# Side-chain requirements of a minibinder for a ParB/Sulfiredoxin domain

A site that mixes exposed hydrocarbon with charged side chains and loop backbone poses a chemical problem: a binder must cover the greasy parts while compensating polar groups for the water they lose. The ParB/Sulfiredoxin domain-containing protein from Bacteroidales presented such a site to a three-helix minibinder of 67 residues. All structures and effects on binding were computed predictions, not measurements.

Target sequence: MSIPLEKIDLPIELITPDLAKQYLKKNSSCNKVLDECKVNFIIERIISGKWDSNGDAIYFDHGDVLVNGQHRMHAIIRSGIPLYIRVFRMPTEE

Starting binder: SEEEARRRALFEEFAPILDEAVAEHGGRLSSQGLIDVLERILAKRPKSERNLYEQVFLEALGFTRDD

Co-folded model of the target and the binder:
Amino acid sequence: MSIPLEKIDLPIELITPDLAKQYLKKNSSCNKVLDECKVNFIIERIISGKWDSNGDAIYFDHGDVLVNGQHRMHAIIRSGIPLYIRVFRMPTEE
Amino acid sequence: SEEEARRRALFEEFAPILDEAVAEHGGRLSSQGLIDVLERILAKRPKSERNLYEQVFLEALGFTRDD
Repeated sequence: MSIPLEKIDLPIELITPDLAKQYLKKNSSCNKVLDECKVNFIIERIISGKWDSNGDAIYFDHGDVLVNGQHRMHAIIRSGIPLYIRVFRMPTEE
Repeated sequence: SEEEARRRALFEEFAPILDEAVAEHGGRLSSQGLIDVLERILAKRPKSERNLYEQVFLEALGFTRDD
């Protein structure tokens, strides 16, 4: 029933470790405690070349807050390996 | 639960709107086209529940929540 993200033309960003740090400064205060196992799983997929860049986009809400993708941002920082990630930014109310 | 039923009902309302928008644009939407659909949906809804509507909208798009 849902539309696959592959039918949506979202901007793709090359997210470097420095950019990931900047995005995490805008992380939601309501986000849960980081799951270390999930971060390590993503790192292993990045290093092994098995990361699927067609996968999930990251998303910033109407307040420019990062509300998903925190584990991917930490994985980029810890691995030192930039990723191409699709980005969706909700419009702001200004 | 009642909350799950409400989210399901919203999903059933939003998904066809997205499908129609995709069909109207040749089977693909740009980021701006997606924003236009969202803004039309939100115009009919109270701002106090905007986070709920955004979450359901993202689910209808197939976003996976990755904590």

Each round applied swaps to the best design so far and was judged against it. Swapped residues belong to the binder, and the partners they touched belong to the target.

## 1. Positions 35 and 51

The swaps were isoleucine 35 to valine and asparagine 51 to arginine. Ile35 had rested on target Phe88 and Pro91, while Asn51 grazed His62. The pair was predicted to be neutral and was not kept. Val35 held the same partners, and Arg51 formed a salt bridge with Asp61, without evident net benefit.

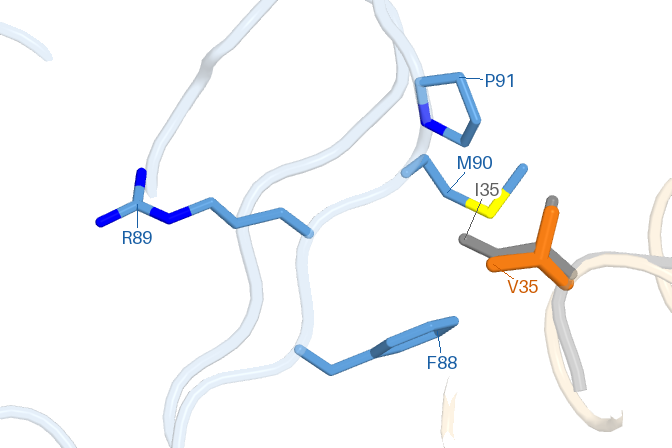
Isoleucine 35 to valine, with the old side chain gray, the new one orange, and target Phe88, Met90 and Pro91 blue. These views use one predicted model apiece and draw its polar contacts as dashes; the text goes by what most predictions agree on, which may be fewer bonds.

## 2. Positions 31 and 64

This round changed serine 31 to glutamate and threonine 64 to aspartate. Ser31 had shared a backbone hydrogen bond with target Asp9, and Thr64 had hydrogen-bonded to Asp56. Predicted binding was much stronger, and both swaps were carried forward.

Glu31 kept the backbone bond and reached Leu10 and Pro11, while Asp64 made a backbone hydrogen bond to Asp56 despite their like charges. The longer side chain at 31 plausibly covered more nonpolar surface, although neither swap was tested alone.

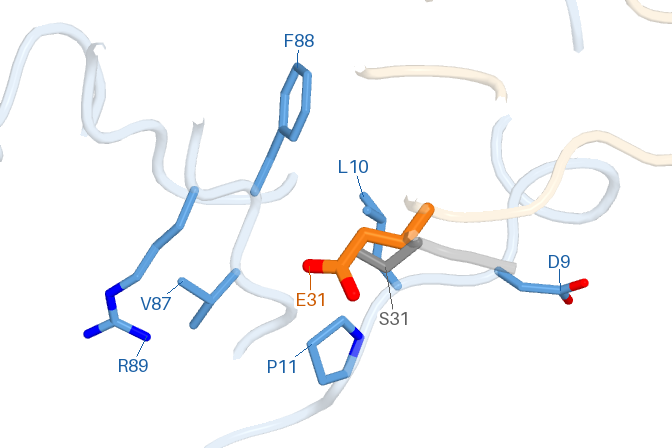
Serine 31 to glutamate beside target Asp9, Leu10 and Pro11.

## 3. Positions 22 and 64

Valine 22 to alanine was paired with aspartate 64 to threonine; the old residues had touched target Ile3 and Asp56, respectively. The combination was predicted to be strongly deleterious. Ala22 still met Ile3, but binder Leu18 no longer did, and Thr64 lay against Asp56. Thinner cover over Ile3 or loss of the carboxylate could have been responsible.

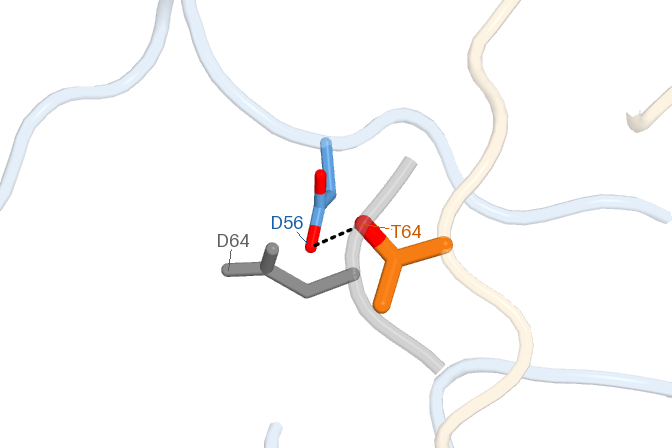
Aspartate 64 to threonine near target Asp56.

## 4. Positions 19, 31, 38 and 58

The swaps were aspartate 19 to alanine, glutamate 31 to serine, leucine 38 to valine and leucine 58 to glycine. Asp19 had skimmed the target's N-terminus, Glu31 had covered Leu10 and Pro11, and both leucines had met Tyr59 and Phe88. Predicted binding was weaker. Ser31 kept only its backbone bond, Val38 reached only Met90, and Gly58 scarcely met Tyr59, probably leaving the aromatic patch underfilled.

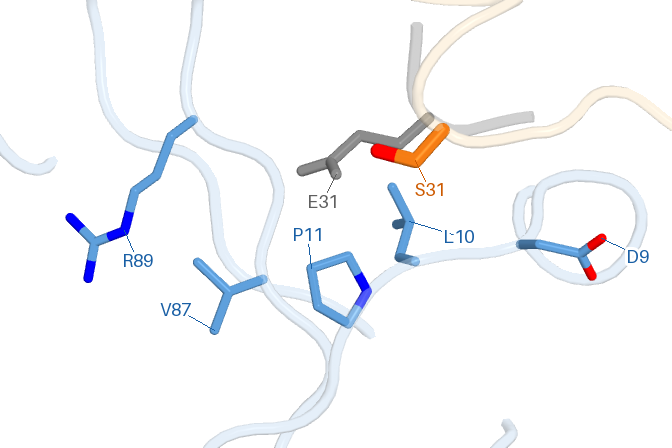
Glutamate 31 to serine beside target Asp9, Leu10 and Pro11.

## 5. Positions 35, 47, 51 and 65

Isoleucine 35 to valine and asparagine 51 to arginine returned, with lysine 47 to arginine and arginine 65 to proline. Ile35 had touched target Met90 and Pro91, Asn51 had met Cys30, and Lys47 had lacked a steady partner. Arg65 had made a backbone hydrogen bond to Lys38 while lying near the positive Lys32. The set was predicted to be beneficial and gave the new best design so far.

Arg51 paired with Asp61 and lay against Val67, whereas Arg47 and Pro65 made only glancing contacts. Because the first two swaps had been neutral earlier, relief of repulsion or stiffening of the tail by proline may have helped, but the background had also changed.

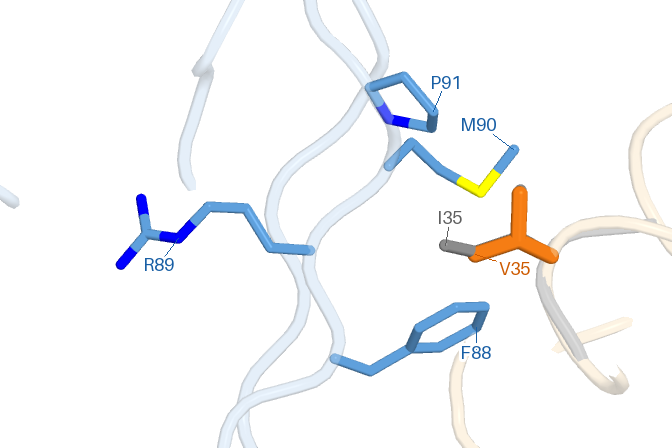
Isoleucine 35 to valine near target Phe88, Met90 and Pro91.

## 6. Positions 31, 39, 64 and 66

This round changed glutamate 31 to arginine, glutamate 39 to glycine, aspartate 64 to phenylalanine and aspartate 66 to isoleucine. Glu31 had covered target Leu10 and Pro11, Glu39 had hydrogen-bonded to His62, and Asp64 had paired with Lys38, which Asp66 only brushed. Predicted binding was far weaker. The Pro11 contact, His62 bond and Lys38 salt bridge disappeared. Removing two tail acids probably suited the nearby target lysines poorly.

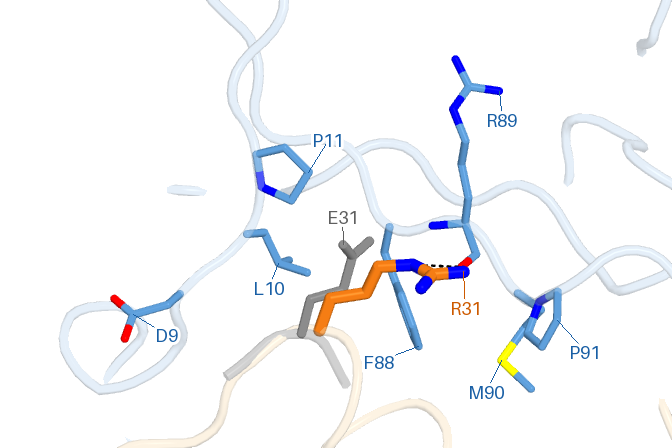
Glutamate 31 to arginine among target Leu10, Pro11 and Arg89.

## 7. Positions 54 and 67

Glutamate 54 to aspartate accompanied aspartate 67 to serine. Glu54 had hydrogen-bonded to target Tyr59, while Asp67 had bonded along Gly69, Gln70 and His71 and formed a salt bridge with Arg72. The swaps were predicted to be highly deleterious. Asp54 retained the Tyr59 bond, but Ser67 hardly engaged the target, suggesting that the tail had lost an anchor.

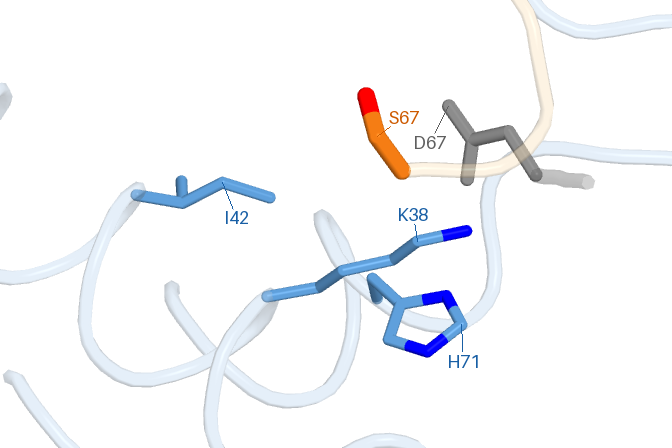
Aspartate 67 to serine near target Lys38, Ile42 and His71, with the old binder laid onto the new pose.

## 8. Positions 18, 39, 42 and 67

The swaps were leucine 18 to valine, glutamate 39 to leucine, leucine 42 to serine and aspartate 67 to tyrosine. Leu18 had touched target Ile3, Glu39 had bonded to His62, which Leu42 grazed, and Asp67 had held Gly69 through Arg72. Much weaker binding was predicted. Positions 39 and 42 lost steady contact, and Tyr67 leaned on Ile42, Asp56 and Arg72. Added bulk apparently could not replace the polar bonds.

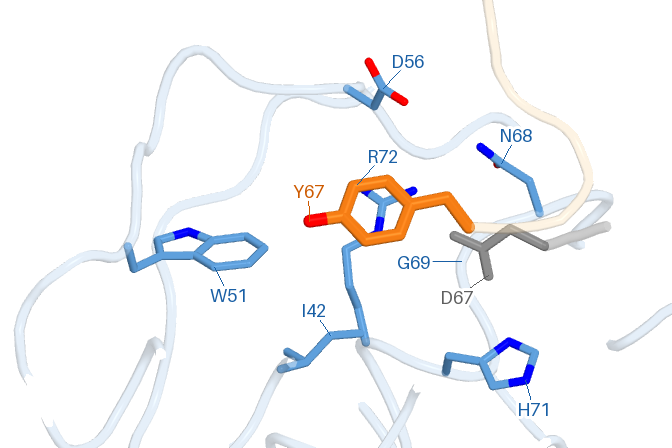
Aspartate 67 to tyrosine among target Ile42, Asp56 and Arg72.

## 9. Positions 28, 31, 55 and 63

This round combined arginine 28 to isoleucine, glutamate 31 to serine, glutamine 55 to phenylalanine and phenylalanine 63 to tyrosine. Arg28 and Glu31 had engaged the target between Glu6 and Pro11, Gln55 had brushed Lys32, and Phe63 had nestled among Leu5, Ala57, Ile58, Tyr59 and Asn68. Predicted binding weakened sharply. Ile28 lacked arginine's salt bridge to Asp9, and Tyr63 left Leu5, Ala57 and Ile58, perhaps because its hydroxyl fitted poorly there.

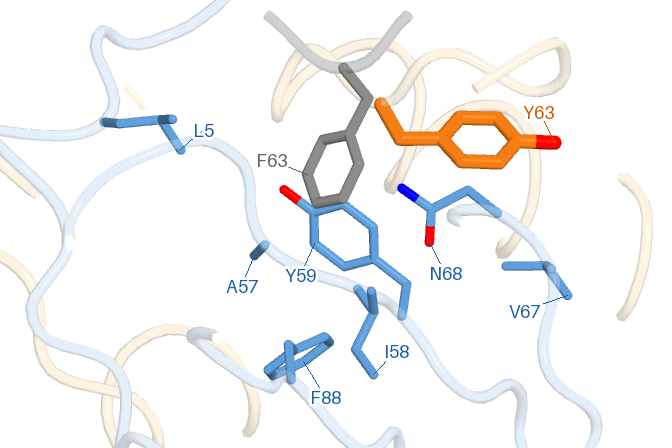
Phenylalanine 63 to tyrosine among target Leu5, Ala57, Ile58 and Tyr59.

## 10. Positions 54, 55, 63 and 67

Glutamate 54 to serine and glutamine 55 to isoleucine joined phenylalanine 63 to tyrosine and aspartate 67 to glutamate. The old residues had met, respectively, target Tyr59, Lys32 (faintly), the pocket around Ala57, and Gly69 through Arg72. The set was predicted to be strongly deleterious. Ser54 lost the Tyr59 hydrogen bond, Tyr63 missed Ile58 and Tyr59, and Glu67 lacked the Arg72 salt bridge; any of these could have mattered.

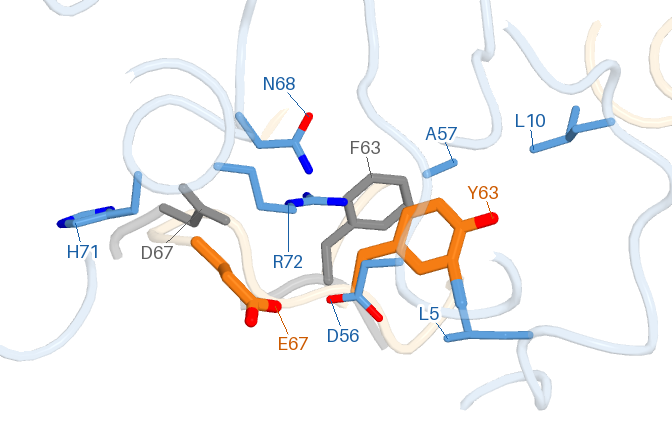
Aspartate 67 to glutamate and phenylalanine 63 to tyrosine, with target Leu5, Ala57, His71 and Arg72.

## 11. Positions 19, 31, 54 and 67

The swaps were aspartate 19 to methionine, glutamate 31 to tyrosine, glutamate 54 to glutamine and aspartate 67 to glutamate. Their former target partners included Met1, Pro11, Tyr59 and Arg72, respectively. Predicted binding was much weaker. Met19 lost a hydrogen bond, Tyr31 traded Pro11 for Phe88, Gln54 turned to His62, and Glu67 paired with Lys38. Its approach to the acidic Asp56 may have offset that salt bridge.

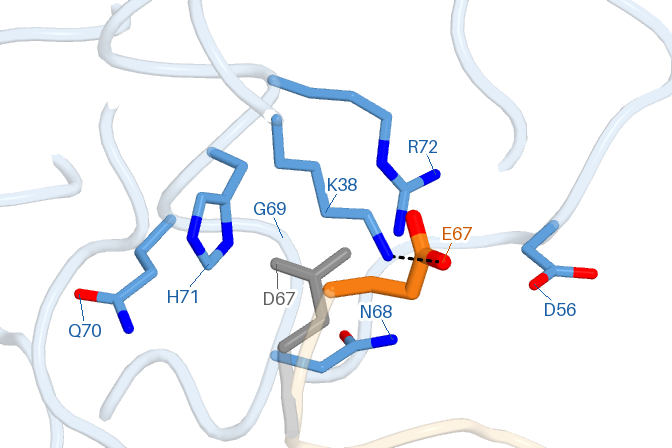
Aspartate 67 to glutamate near target Lys38, Asp56 and Arg72.

## 12. Positions 29 and 67

Leucine 29 to isoleucine was tried with aspartate 67 to glutamate. Leu29 had touched target Ile8 and bonded to the backbone of Lys7 and Asp9, while Asp67 had held Gly69 through Arg72. A large deleterious effect was predicted. Ile29 preserved its contacts, whereas Glu67 merely skimmed its partners. One extra methylene probably misplaced the carboxylate, though isoleucine's branching may also have contributed.

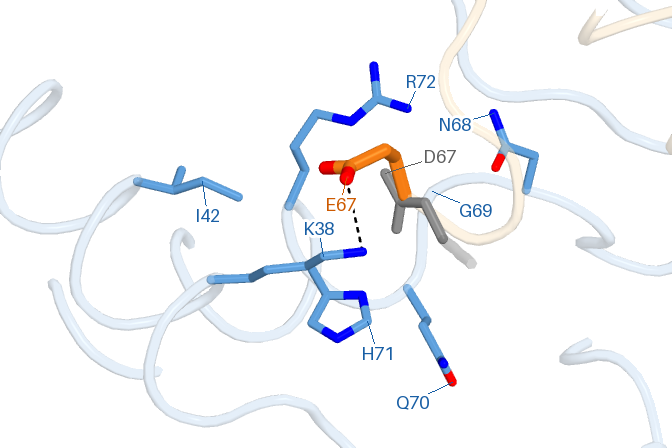
Aspartate 67 to glutamate beside target Gly69, Gln70, His71 and Arg72.

## 13. Positions 18 and 31

This round changed leucine 18 to threonine and glutamate 31 to leucine. Leu18 had touched target Ile3; Glu31 had covered Leu10 and Pro11 and hydrogen-bonded to the Arg89 backbone. Weaker binding was predicted. Leu31 kept the nonpolar contacts and added Phe88 but lost the Arg89 bond. That loss, or placing polar Thr18 against Ile3, could explain the result.

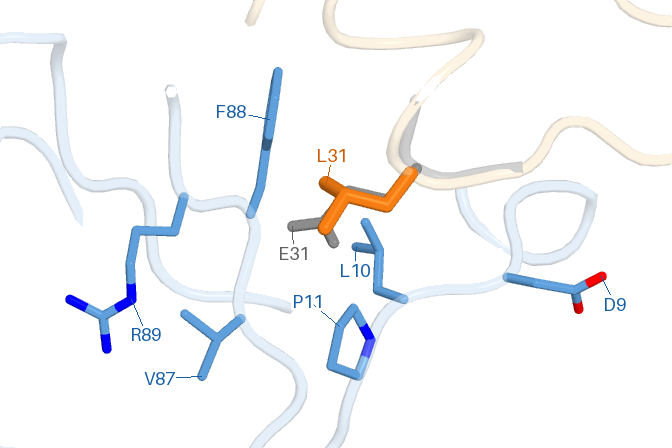
Glutamate 31 to leucine among target Leu10, Pro11, Phe88 and Arg89.

## 14. Positions 29, 35, 63 and 67

The swaps were leucine 29 to arginine, valine 35 to methionine, phenylalanine 63 to serine and aspartate 67 to proline. The old residues had engaged target Ile8, Met90, the Ala57 pocket and Gly69 through Arg72, respectively. Together the swaps were predicted to be highly deleterious. The binder shifted on the target, with Ser63 bonding only to Asp56 and Pro67 only to His71. New salt bridges from Arg29 to Glu6 and Asp56 apparently could not compensate.

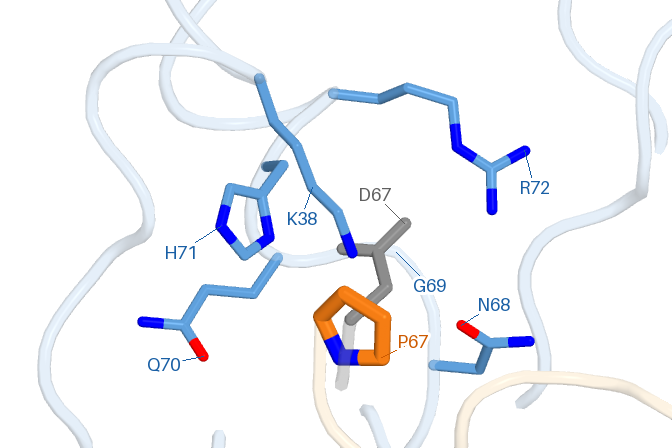
Aspartate 67 to proline near target Gly69, His71 and Arg72.

## 15. Positions 19, 54, 58 and 61

Aspartate 19 to glutamate and glutamate 54 to methionine accompanied leucine 58 to phenylalanine and leucine 61 to alanine. The acids had hydrogen-bonded to target Met1 and Tyr59, respectively; Leu58 had covered Tyr59 and Phe88, and Leu61 had met Leu5, Ile8 and Phe88. Predicted binding was far weaker. Both hydrogen bonds vanished, and although Phe58 kept its partners, Ala61 scarcely reached the target, probably leaving a hydrophobic gap.

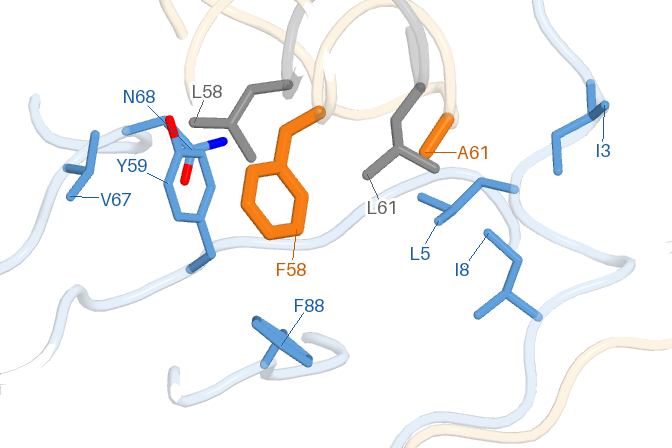
Leucine 61 to alanine and leucine 58 to phenylalanine, with target Leu5, Ile8, Tyr59 and Phe88.

## 16. Positions 35, 42, 60 and 66

This round combined valine 35 to phenylalanine, leucine 42 to threonine, alanine 60 to tyrosine and aspartate 66 to threonine. Val35 had rested on target Met90 and Pro91, while the others had made marginal contacts. The set was predicted to be strongly deleterious. Phe35 added Phe88 and Arg89, Tyr60 reached Ser2, and Thr66 bonded to Lys38. These gains did not explain the outcome, though crowding was possible, since binder Leu38 and Glu39 each lost a contact.

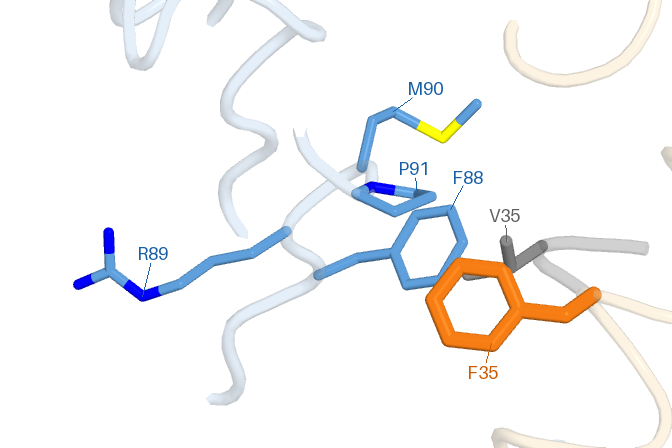
Valine 35 to phenylalanine against target Phe88, Arg89, Met90 and Pro91.

## What the predictions favored

The best design overall came from round 5, and its predicted binding was much stronger than that of the start. It carried Glu31 and Asp64 from round 2, together with Val35, Arg47, Arg51 and Pro65.

Final binder: SEEEARRRALFEEFAPILDEAVAEHGGRLSEQGLVDVLERILAKRPRSERRLYEQVFLEALGFDPDD

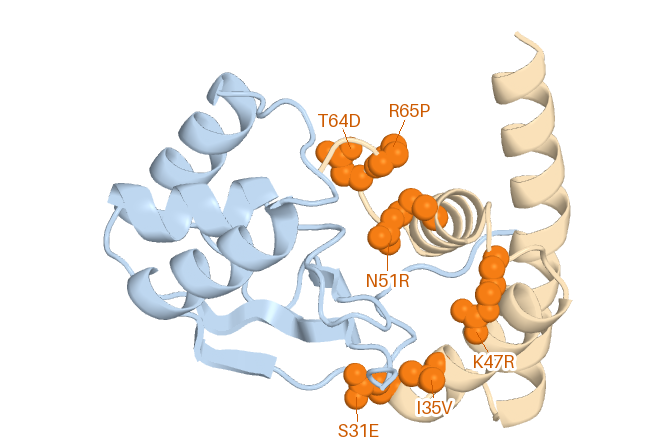
The final complex, with the target pale blue, the binder pale orange and side chains that differ from the start as orange spheres.

Because swaps always came in groups, preferences at single positions remained inferences. The predictions favored a hydrophobic center, with binder Leu34, Leu38, Leu58 and Leu61 covering target Ile8, Tyr59 and Phe88, and binder Phe63 in the pocket around target Ala57. At its edges, binder Leu18 and Val22 covered target Ile3, and a compact branched residue at 35 suited target Met90 and Pro91.

Around this center, they favored precisely placed polar groups on the binder: Arg28 facing target Asp9, backbone pairing through positions 29 and 31, Glu31 reaching the target's Arg89 backbone, and Glu39 and Glu54 bonding to target His62 and Tyr59. An acidic tail set Asp64 against target Lys38 and Asp67 against target Gly69 through Arg72. The predictions argued against shrinking the central leucines, putting a bulky residue at 35, making position 63 more polar, or replacing Asp67, even with glutamate.